The target is a bacterial protein containing a DUF5655 domain.

Target sequence: MGNHVEIETFIDQWPESSNGCQAVFSRLYDFLKRLSGTRIEFHARPGITYSLRGVPQNDSHYPLFVMIDVIDDQPRWLSVCFYEQLVNDAEGRGDTVPGGLLGEDGLCFDVESEDEELIHYLMQLIAEACEAVGE

The site is a largely helical surface where hydrophobic side chains lie among charged ones, with loop residues alongside. The binder is a nanobody, and numbering runs sequentially along each chain rather than by an antibody scheme.

Starting nanobody: EVQLVESGGGLVQPGGSLRLSCAASGFTFSDYFMAWFRQAPGKEREFVAESLLPRNVNYGASVVGRFTMSRDDSKNTVYLQMNSLRAEDTAVYYCAAIWLLSSGDDYDYWGQGTLVTVSS

Modelled complex:
């Protein structure tokens, strides 16, 4: 289980990179902290992936509303995934990844730079998913 | 030009209720956490409530259980229903807005405030 100290330490120790993904991850983390009625989980698999998850506090059919994976490549990049039923990808910008979300199909978005337009789009999807999963 | 305009303040007796409104314009409303703050004379500004989503509201400890914040994105308006009012709730109440991607508590926009007085 993750906690805020572990997540903040992970962000602080991010390997130097010019792609801005550390900043994007930090911004997404700050956003998740602000969504009431939710929990944050952090599942570190060093050398493989680091998974930041938005989790509903109430019982829900869905175990999470968003999964933000740090892919430990060089440089690191992010995969942001949703259950398709929780969001409306109106612009068709995501890719369905079989088994990509805790063994189920995920609608996933690759974040490889500090692309403000994409980040804004994803933040709207995160908010939508959070509303759809909670009561 | 961004505008936040509060209304609904007034004089009310202890134990009474009052409903504040804040009409917003000049920005994409769904992109902002809307918030209520208050400031009593001689005191620091105090967080009251904030909301990005209709069903998800964060409350300050001093008002939880007594105040209810709501937002109506179709009208670009937020509300604060204040119940079981006490003398210590006397303050100027401010509407504020902060962009959803901001890190921190420095709100981007503030209204002029509406006075609430709780007195016998």

All structures and outcomes here are computed predictions, with no experimental support.

In the starting model, the binder's Phe33, Leu52 and Leu100 gather around the target's Phe31. The binder's Glu50 and Asp105 form salt bridges with target Arg34, while its CDR2 loop reaches target Ser36 and residues from Ala127 to Glu135. Each mutant is built from and compared with the reference, meaning the best design so far.

Val57Leu + Leu101Phe + Tyr107Phe is predicted to impair binding. In the reference, the Val57 backbone hydrogen-bonds to target Ser36, Leu101 rests on target Met123, and Tyr107 hydrogen-bonds to target Arg34. The mutant adds bulk and removes a hydroxyl, but it cannot be placed reliably on the target, and no single substitution can be blamed.

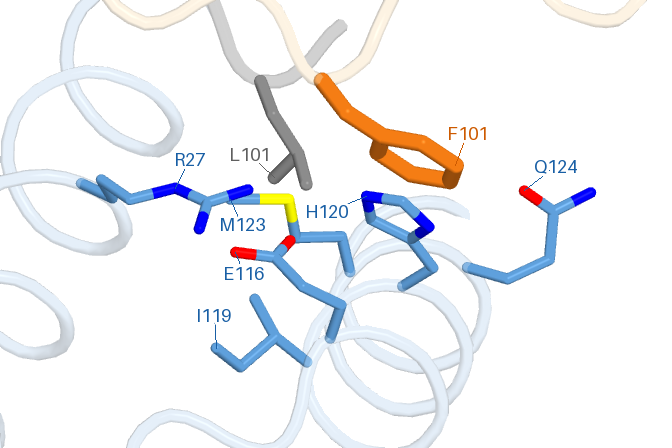
Leu101Phe near target His120 and Met123, with the old side chain in gray, the new one in orange and target residues in blue. Each close-up shows one of several predicted models, with close polar atoms joined by dashes; the text counts only contacts that most of the models share.

The calculation disfavors Phe33Tyr + Leu52Ala + Asn56Asp. Phe33 and Leu52 normally cover target Phe31, and Asn56 hydrogen-bonds to the backbone of target Ser36. A smaller, more polar cover may suit that aromatic ring poorly, although the mutant's pose is too uncertain to tell.

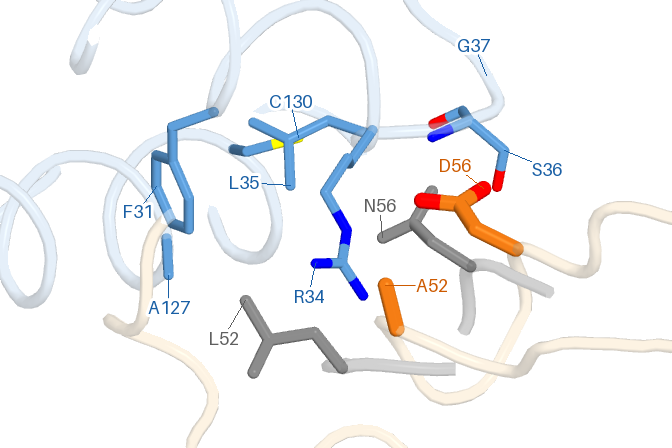
Asn56Asp and Leu52Ala with target Phe31, Arg34 and Ser36.

Ser30Lys + Leu53Phe + Ser102Ile ranks lower than the reference. Of the replaced residues, only Leu53 makes substantial contact, against target Ala127 and Cys130. A phenyl ring might crowd that spot, but without a trustworthy pose the other substitutions cannot be excluded as causes.

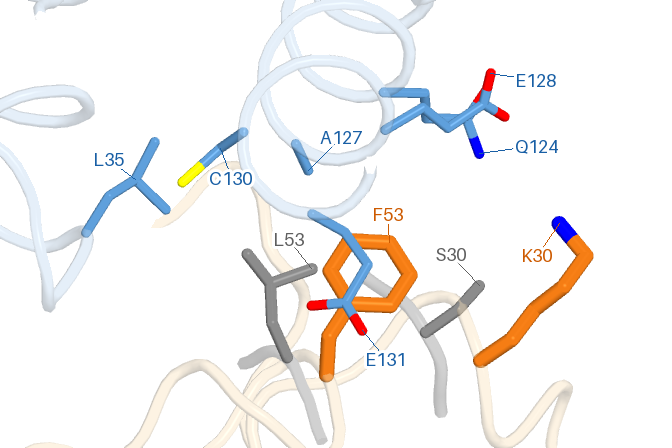
Leu53Phe and Ser30Lys with target Gln124, Ala127 and Cys130.

Leu53Gly, in CDR2, is predicted to weaken binding. Glycine removes the side chain lying against target Ala127 and Cys130, and no dependable complex emerges. The starting pose appears to need this hydrophobic contact.

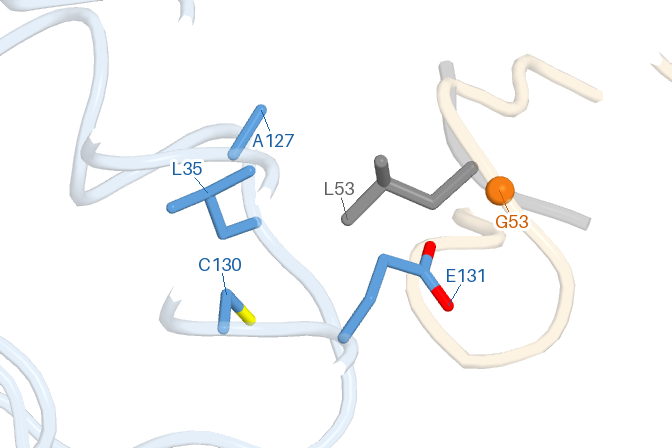
Leu53Gly beside target Ala127, Cys130 and Glu131.

For Asp31Asn, in CDR1, the predicted effect is negative. The aspartate hydrogen-bonds to target His120 and Gln124. Asparagine has nearly the same shape, yet the placement becomes uncertain, suggesting that the charge or the second acceptor oxygen matters.

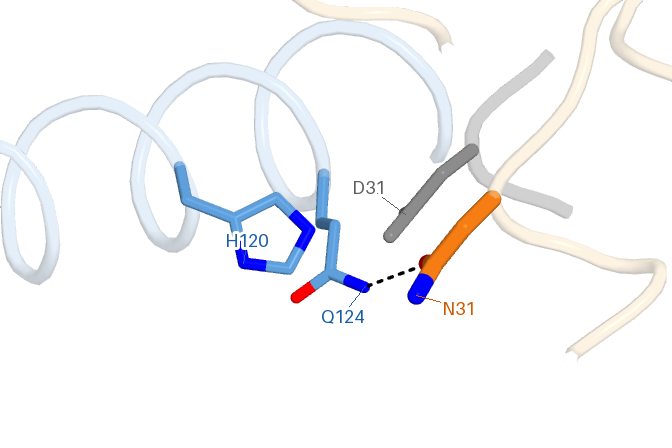
Asp31Asn with target His120 and Gln124.

Asn56Leu + Val57Thr + Leu101Pro is predicted to improve binding greatly and becomes the reference. The pose shifts. Position 56 leaves target Ser36 and sets its new leucine against target Ala127 and Cys130, a nonpolar patch suited to an aliphatic side chain. Thr57 only grazes Ser36, without the former backbone hydrogen bond. In CDR3, Pro101 keeps the contact with target Met123 and adds target Phe31, perhaps also stiffening the loop.

Elsewhere, the binder's Arg55 gains a salt bridge to target Glu135 and a backbone hydrogen bond to target Glu131. Binder Asp31 gains a backbone hydrogen bond to target His120 but loses its bond to Gln124. Binder Phe33 leaves target Arg34, and binder Leu53 leaves target Cys130. The three substitutions arrive together, so their shares of the gain are unknown.

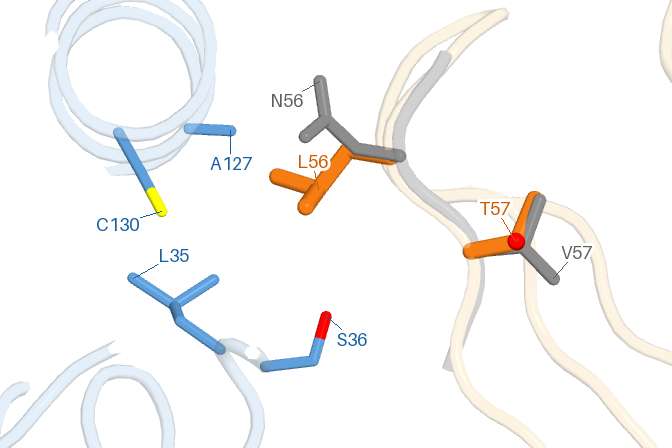
Asn56Leu and Val57Thr with target Ser36, Ala127 and Cys130, the old binder laid onto the new pose.

Leu100Val is disfavored by the calculation. In the new reference, this CDR3 leucine spans target Arg27, Glu116, Ile119, His120 and Met123. Valine reaches only His120 and Met123, so hydrophobicity without leucine's length seems insufficient, even though binder Arg55 gains a salt bridge to target Glu131.

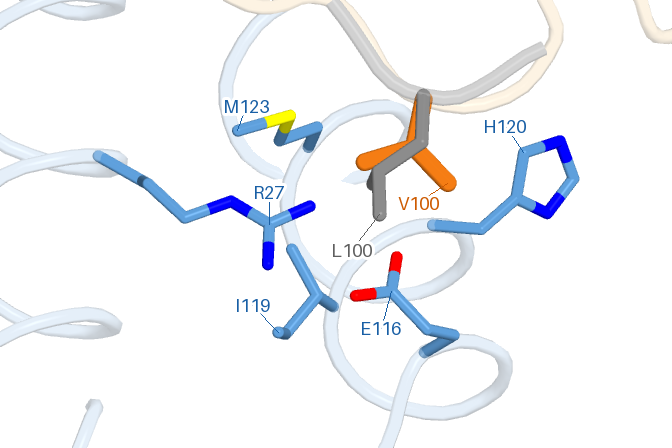
Leu100Val among target Arg27, Glu116, Ile119, His120 and Met123.

Leu56Phe + Pro101Ala + Ser103Ala ranks lower. Phe56 keeps target Ala127 and Cys130 and adds Leu35 and Glu131. Ala101 exchanges target Phe31 and Met123 for His120 and a backbone hydrogen bond to Arg27, while position 103 stays peripheral. Some contacts form elsewhere, but binder Arg55 loses its bonds to target Glu131 and Glu135, and binder Asp31 its backbone bond to His120. These losses may outweigh the ring's wider coverage.

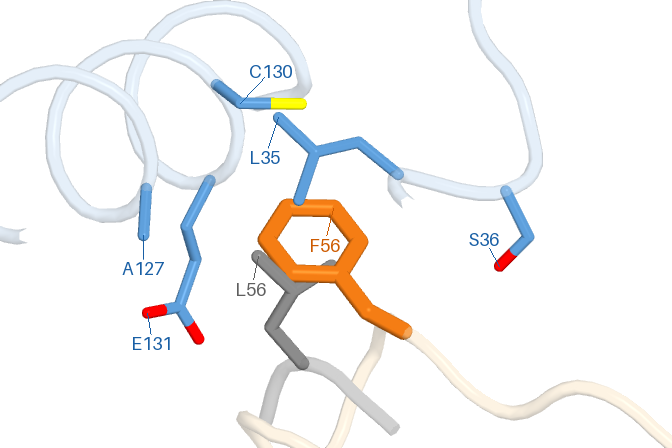
Leu56Phe with target Leu35, Ala127, Cys130 and Glu131.

The predicted effect of Leu53Phe + Leu56Ser + Leu100Ser is negative. Phe53 retains target Ala127 and Glu128 but loses Glu131. Ser56 gives up target Ala127 and Cys130, and Ser100 offers a hydrogen bond to target Arg27 in place of broad packing. The small polar serines probably leave too much nonpolar surface uncovered.

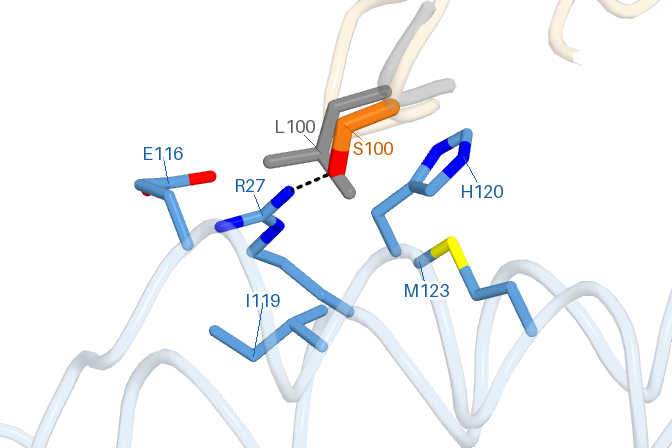
Leu100Ser with target Arg27, Ile119 and Met123.

Glu50Ala + Arg55Tyr + Leu56Met is predicted to weaken binding severely. It removes the charges that pair Glu50 with target Arg34 and Arg55 with target Glu135, and puts a more flexible chain where leucine meets target Ala127 and Cys130. The lost charge pairs are a plausible cause, but there is no reliable pose to inspect.

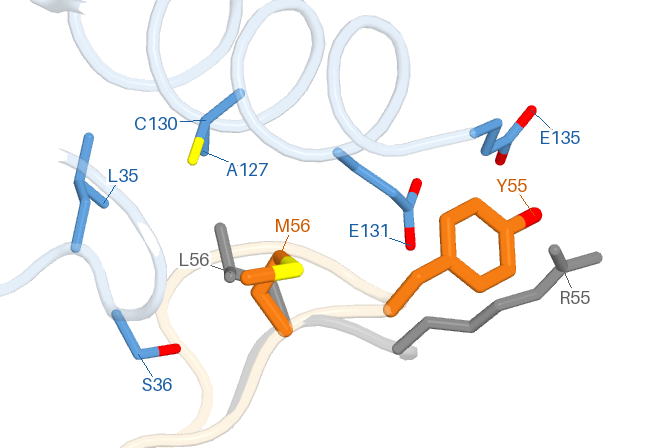
Leu56Met and Arg55Tyr with target Cys130, Glu131 and Glu135, the mutant laid onto the earlier design's pose.

Leu100Glu is predicted to impair binding. Glutamate forms a salt bridge with target Arg27 and still touches Met123, but it brings a negative charge close to target Glu116. Binder Leu52 also loses target Phe31, and binder Trp99 loses target Glu117 and a hydrogen bond to His120. Between these opposite charges, leucine's broad, neutral packing seems the better fit.

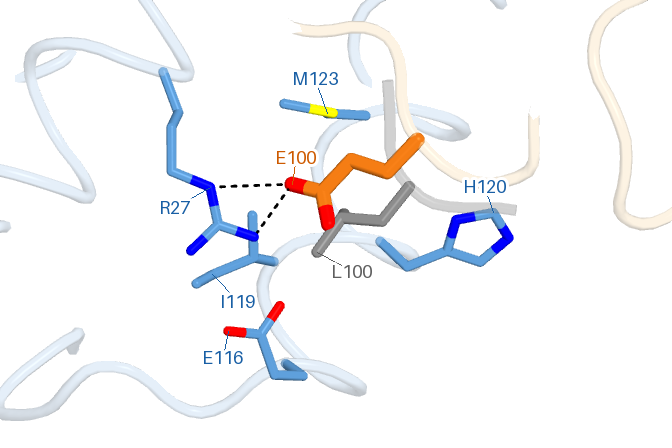
Leu100Glu with target Arg27, Glu116 and Met123.

The calculation strongly disfavors Trp99Leu. This CDR3 tryptophan lies across target Glu116, Glu117 and His120, and hydrogen-bonds to the histidine through both backbone and side chain. Leucine lacks the indole's flat face and NH donor, which may explain why the mutant finds no convincing position.

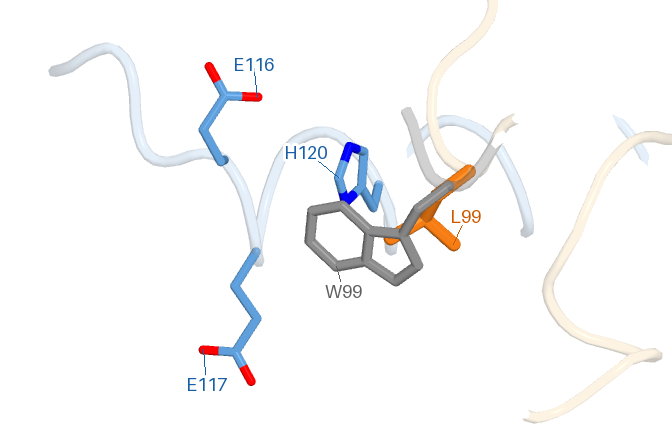
Trp99Leu with target Glu116, Glu117 and His120.

Leu53Gly, made on the current reference, ranks far higher and is carried forward. Leucine was touching target Ala127, Glu128 and Glu131, whereas glycine scarcely meets Glu131. Binder Leu56 now extends to Glu131 and binder Leu52 to target Arg34, while binder Arg55 stops packing against Glu131 and binder Asn58 loses a hydrogen bond to target Ser36.

The same substitution was disfavored in the starting design. A likely explanation is that Leu56 has since taken over the target's Ala127 and Cys130 patch, making Leu53 dispensable and letting a glycine help CDR2 settle. A substitution's effect can reverse once its neighbors and the pose change.

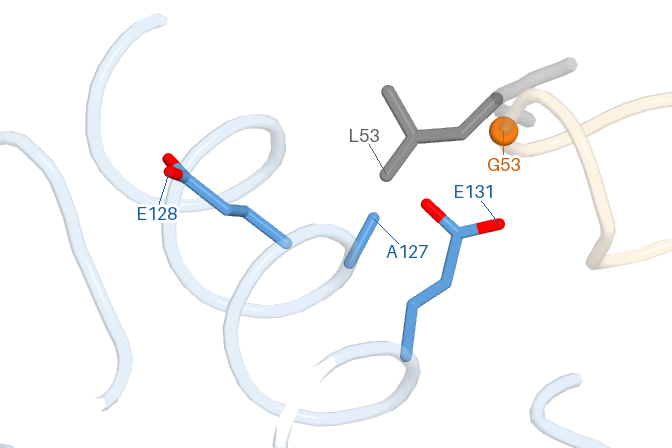
Leu53Gly beside target Ala127, Glu128 and Glu131.

Pro101Ala + Ser102Arg + Tyr107Arg has a strongly negative predicted effect. Ala101 keeps target Phe31 and gains a backbone hydrogen bond to Arg34, but loses Met123. Position 102 gives up its own backbone bond to Arg34 and places a positive charge near target Arg27. Position 107, previously marginal, gains a salt bridge to target Glu117. That apparently cannot offset the other changes, including binder Leu100's loss of target Glu116 and Ile119.

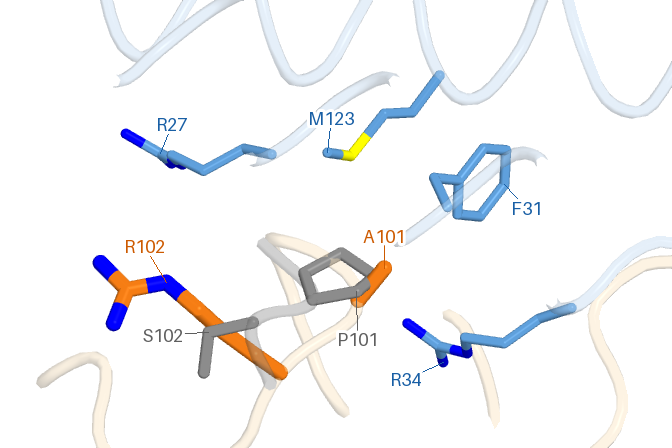
Pro101Ala and Ser102Arg with target Arg27, Phe31, Arg34 and Met123.

Ser30Thr leaves predicted binding about the same, so the reference keeps serine. This CDR1 position goes from brushing target Gln124 to making a backbone hydrogen bond with it, and binder Phe33 picks up target Met123. The contacts do not explain why these additions bring no benefit.

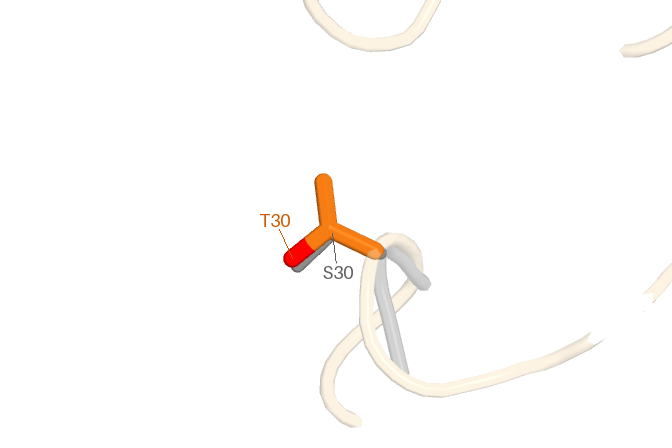
Ser30Thr, with no target residue close enough to be drawn.

Phe33Leu + Glu50Trp + Arg55His ranks far lower. It takes away the aromatic ring resting on target Phe31 and replaces the salt-bridge partners of target Arg34 and Glu135. The resulting placement is unreliable. Both mutants that alter Glu50 and Arg55 fare very poorly, which points to those charges without isolating either.

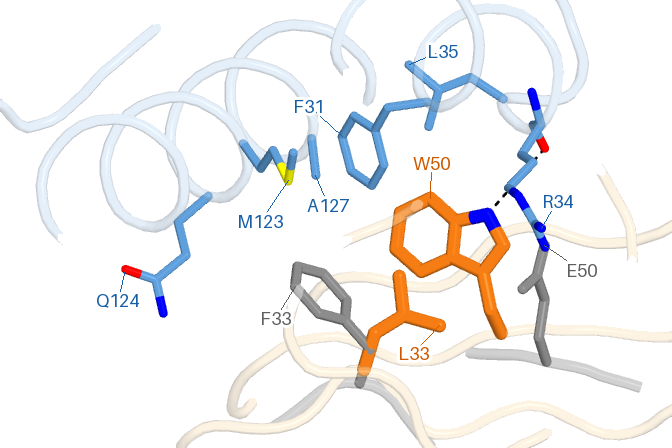
Glu50Trp and Phe33Leu with target Phe31, Arg34 and Met123.

Pro101Tyr is predicted to impair binding sharply. Proline fits against target Phe31 and Met123, and with tyrosine the complex is no longer well defined. The larger ring may not fit, or CDR3 may need proline's backbone constraint, which would also agree with the disfavored mutants containing Ala101.

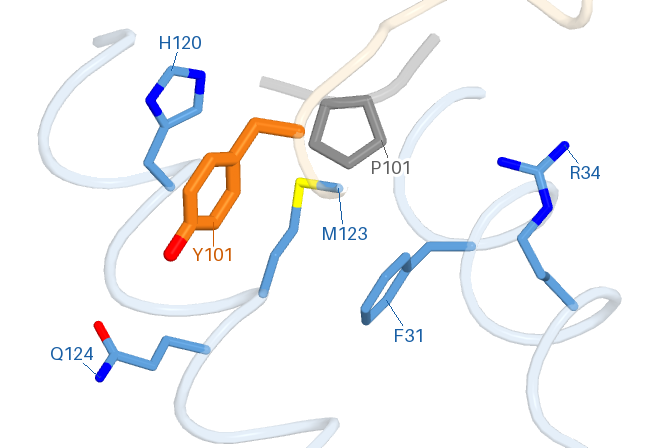
Pro101Tyr with target Phe31, Arg34 and Met123.

The best design overall is Leu53Gly + Asn56Leu + Val57Thr + Leu101Pro, which ranks far above the starting nanobody and has a confidently predicted interface.

Final nanobody: EVQLVESGGGLVQPGGSLRLSCAASGFTFSDYFMAWFRQAPGKEREFVAESLGPRLTNYGASVVGRFTMSRDDSKNTVYLQMNSLRAEDTAVYYCAAIWLPSSGDDYDYWGQGTLVTVSS

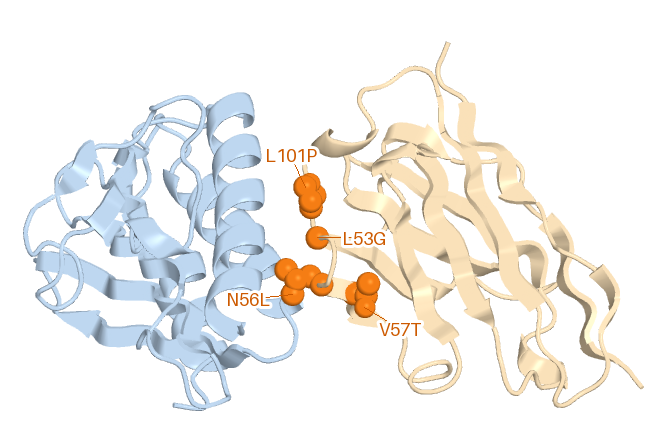
The final complex, with the target in pale blue, the binder in pale orange and side chains that differ from the start as orange spheres.

Against this target, the predictions favor close hydrophobic packing on the helices, supported by matched charges. In the binder's CDR3, that means tryptophan at 99 against target Glu116, Glu117 and His120, leucine at 100 spanning target Arg27, Ile119 and Met123, and compact proline at 101 on target Phe31 and Met123. In CDR2, they favor leucine at 56 on target Ala127 and Cys130, with glycine at 53 only once that patch is otherwise covered.

They also favor keeping the binder's Phe33 and Leu52 on target Phe31, its Asp31 at target His120, and its Glu50 and Arg55 opposite target Arg34 and Glu135, though several of these were changed only in combination. The calculation argues against shortening or charging position 100, trading the indole at 99 for leucine, and placing a bulky ring at 101. Less directly, it argues against a small polar residue at 56 and a positive charge at 102, next to target Arg27.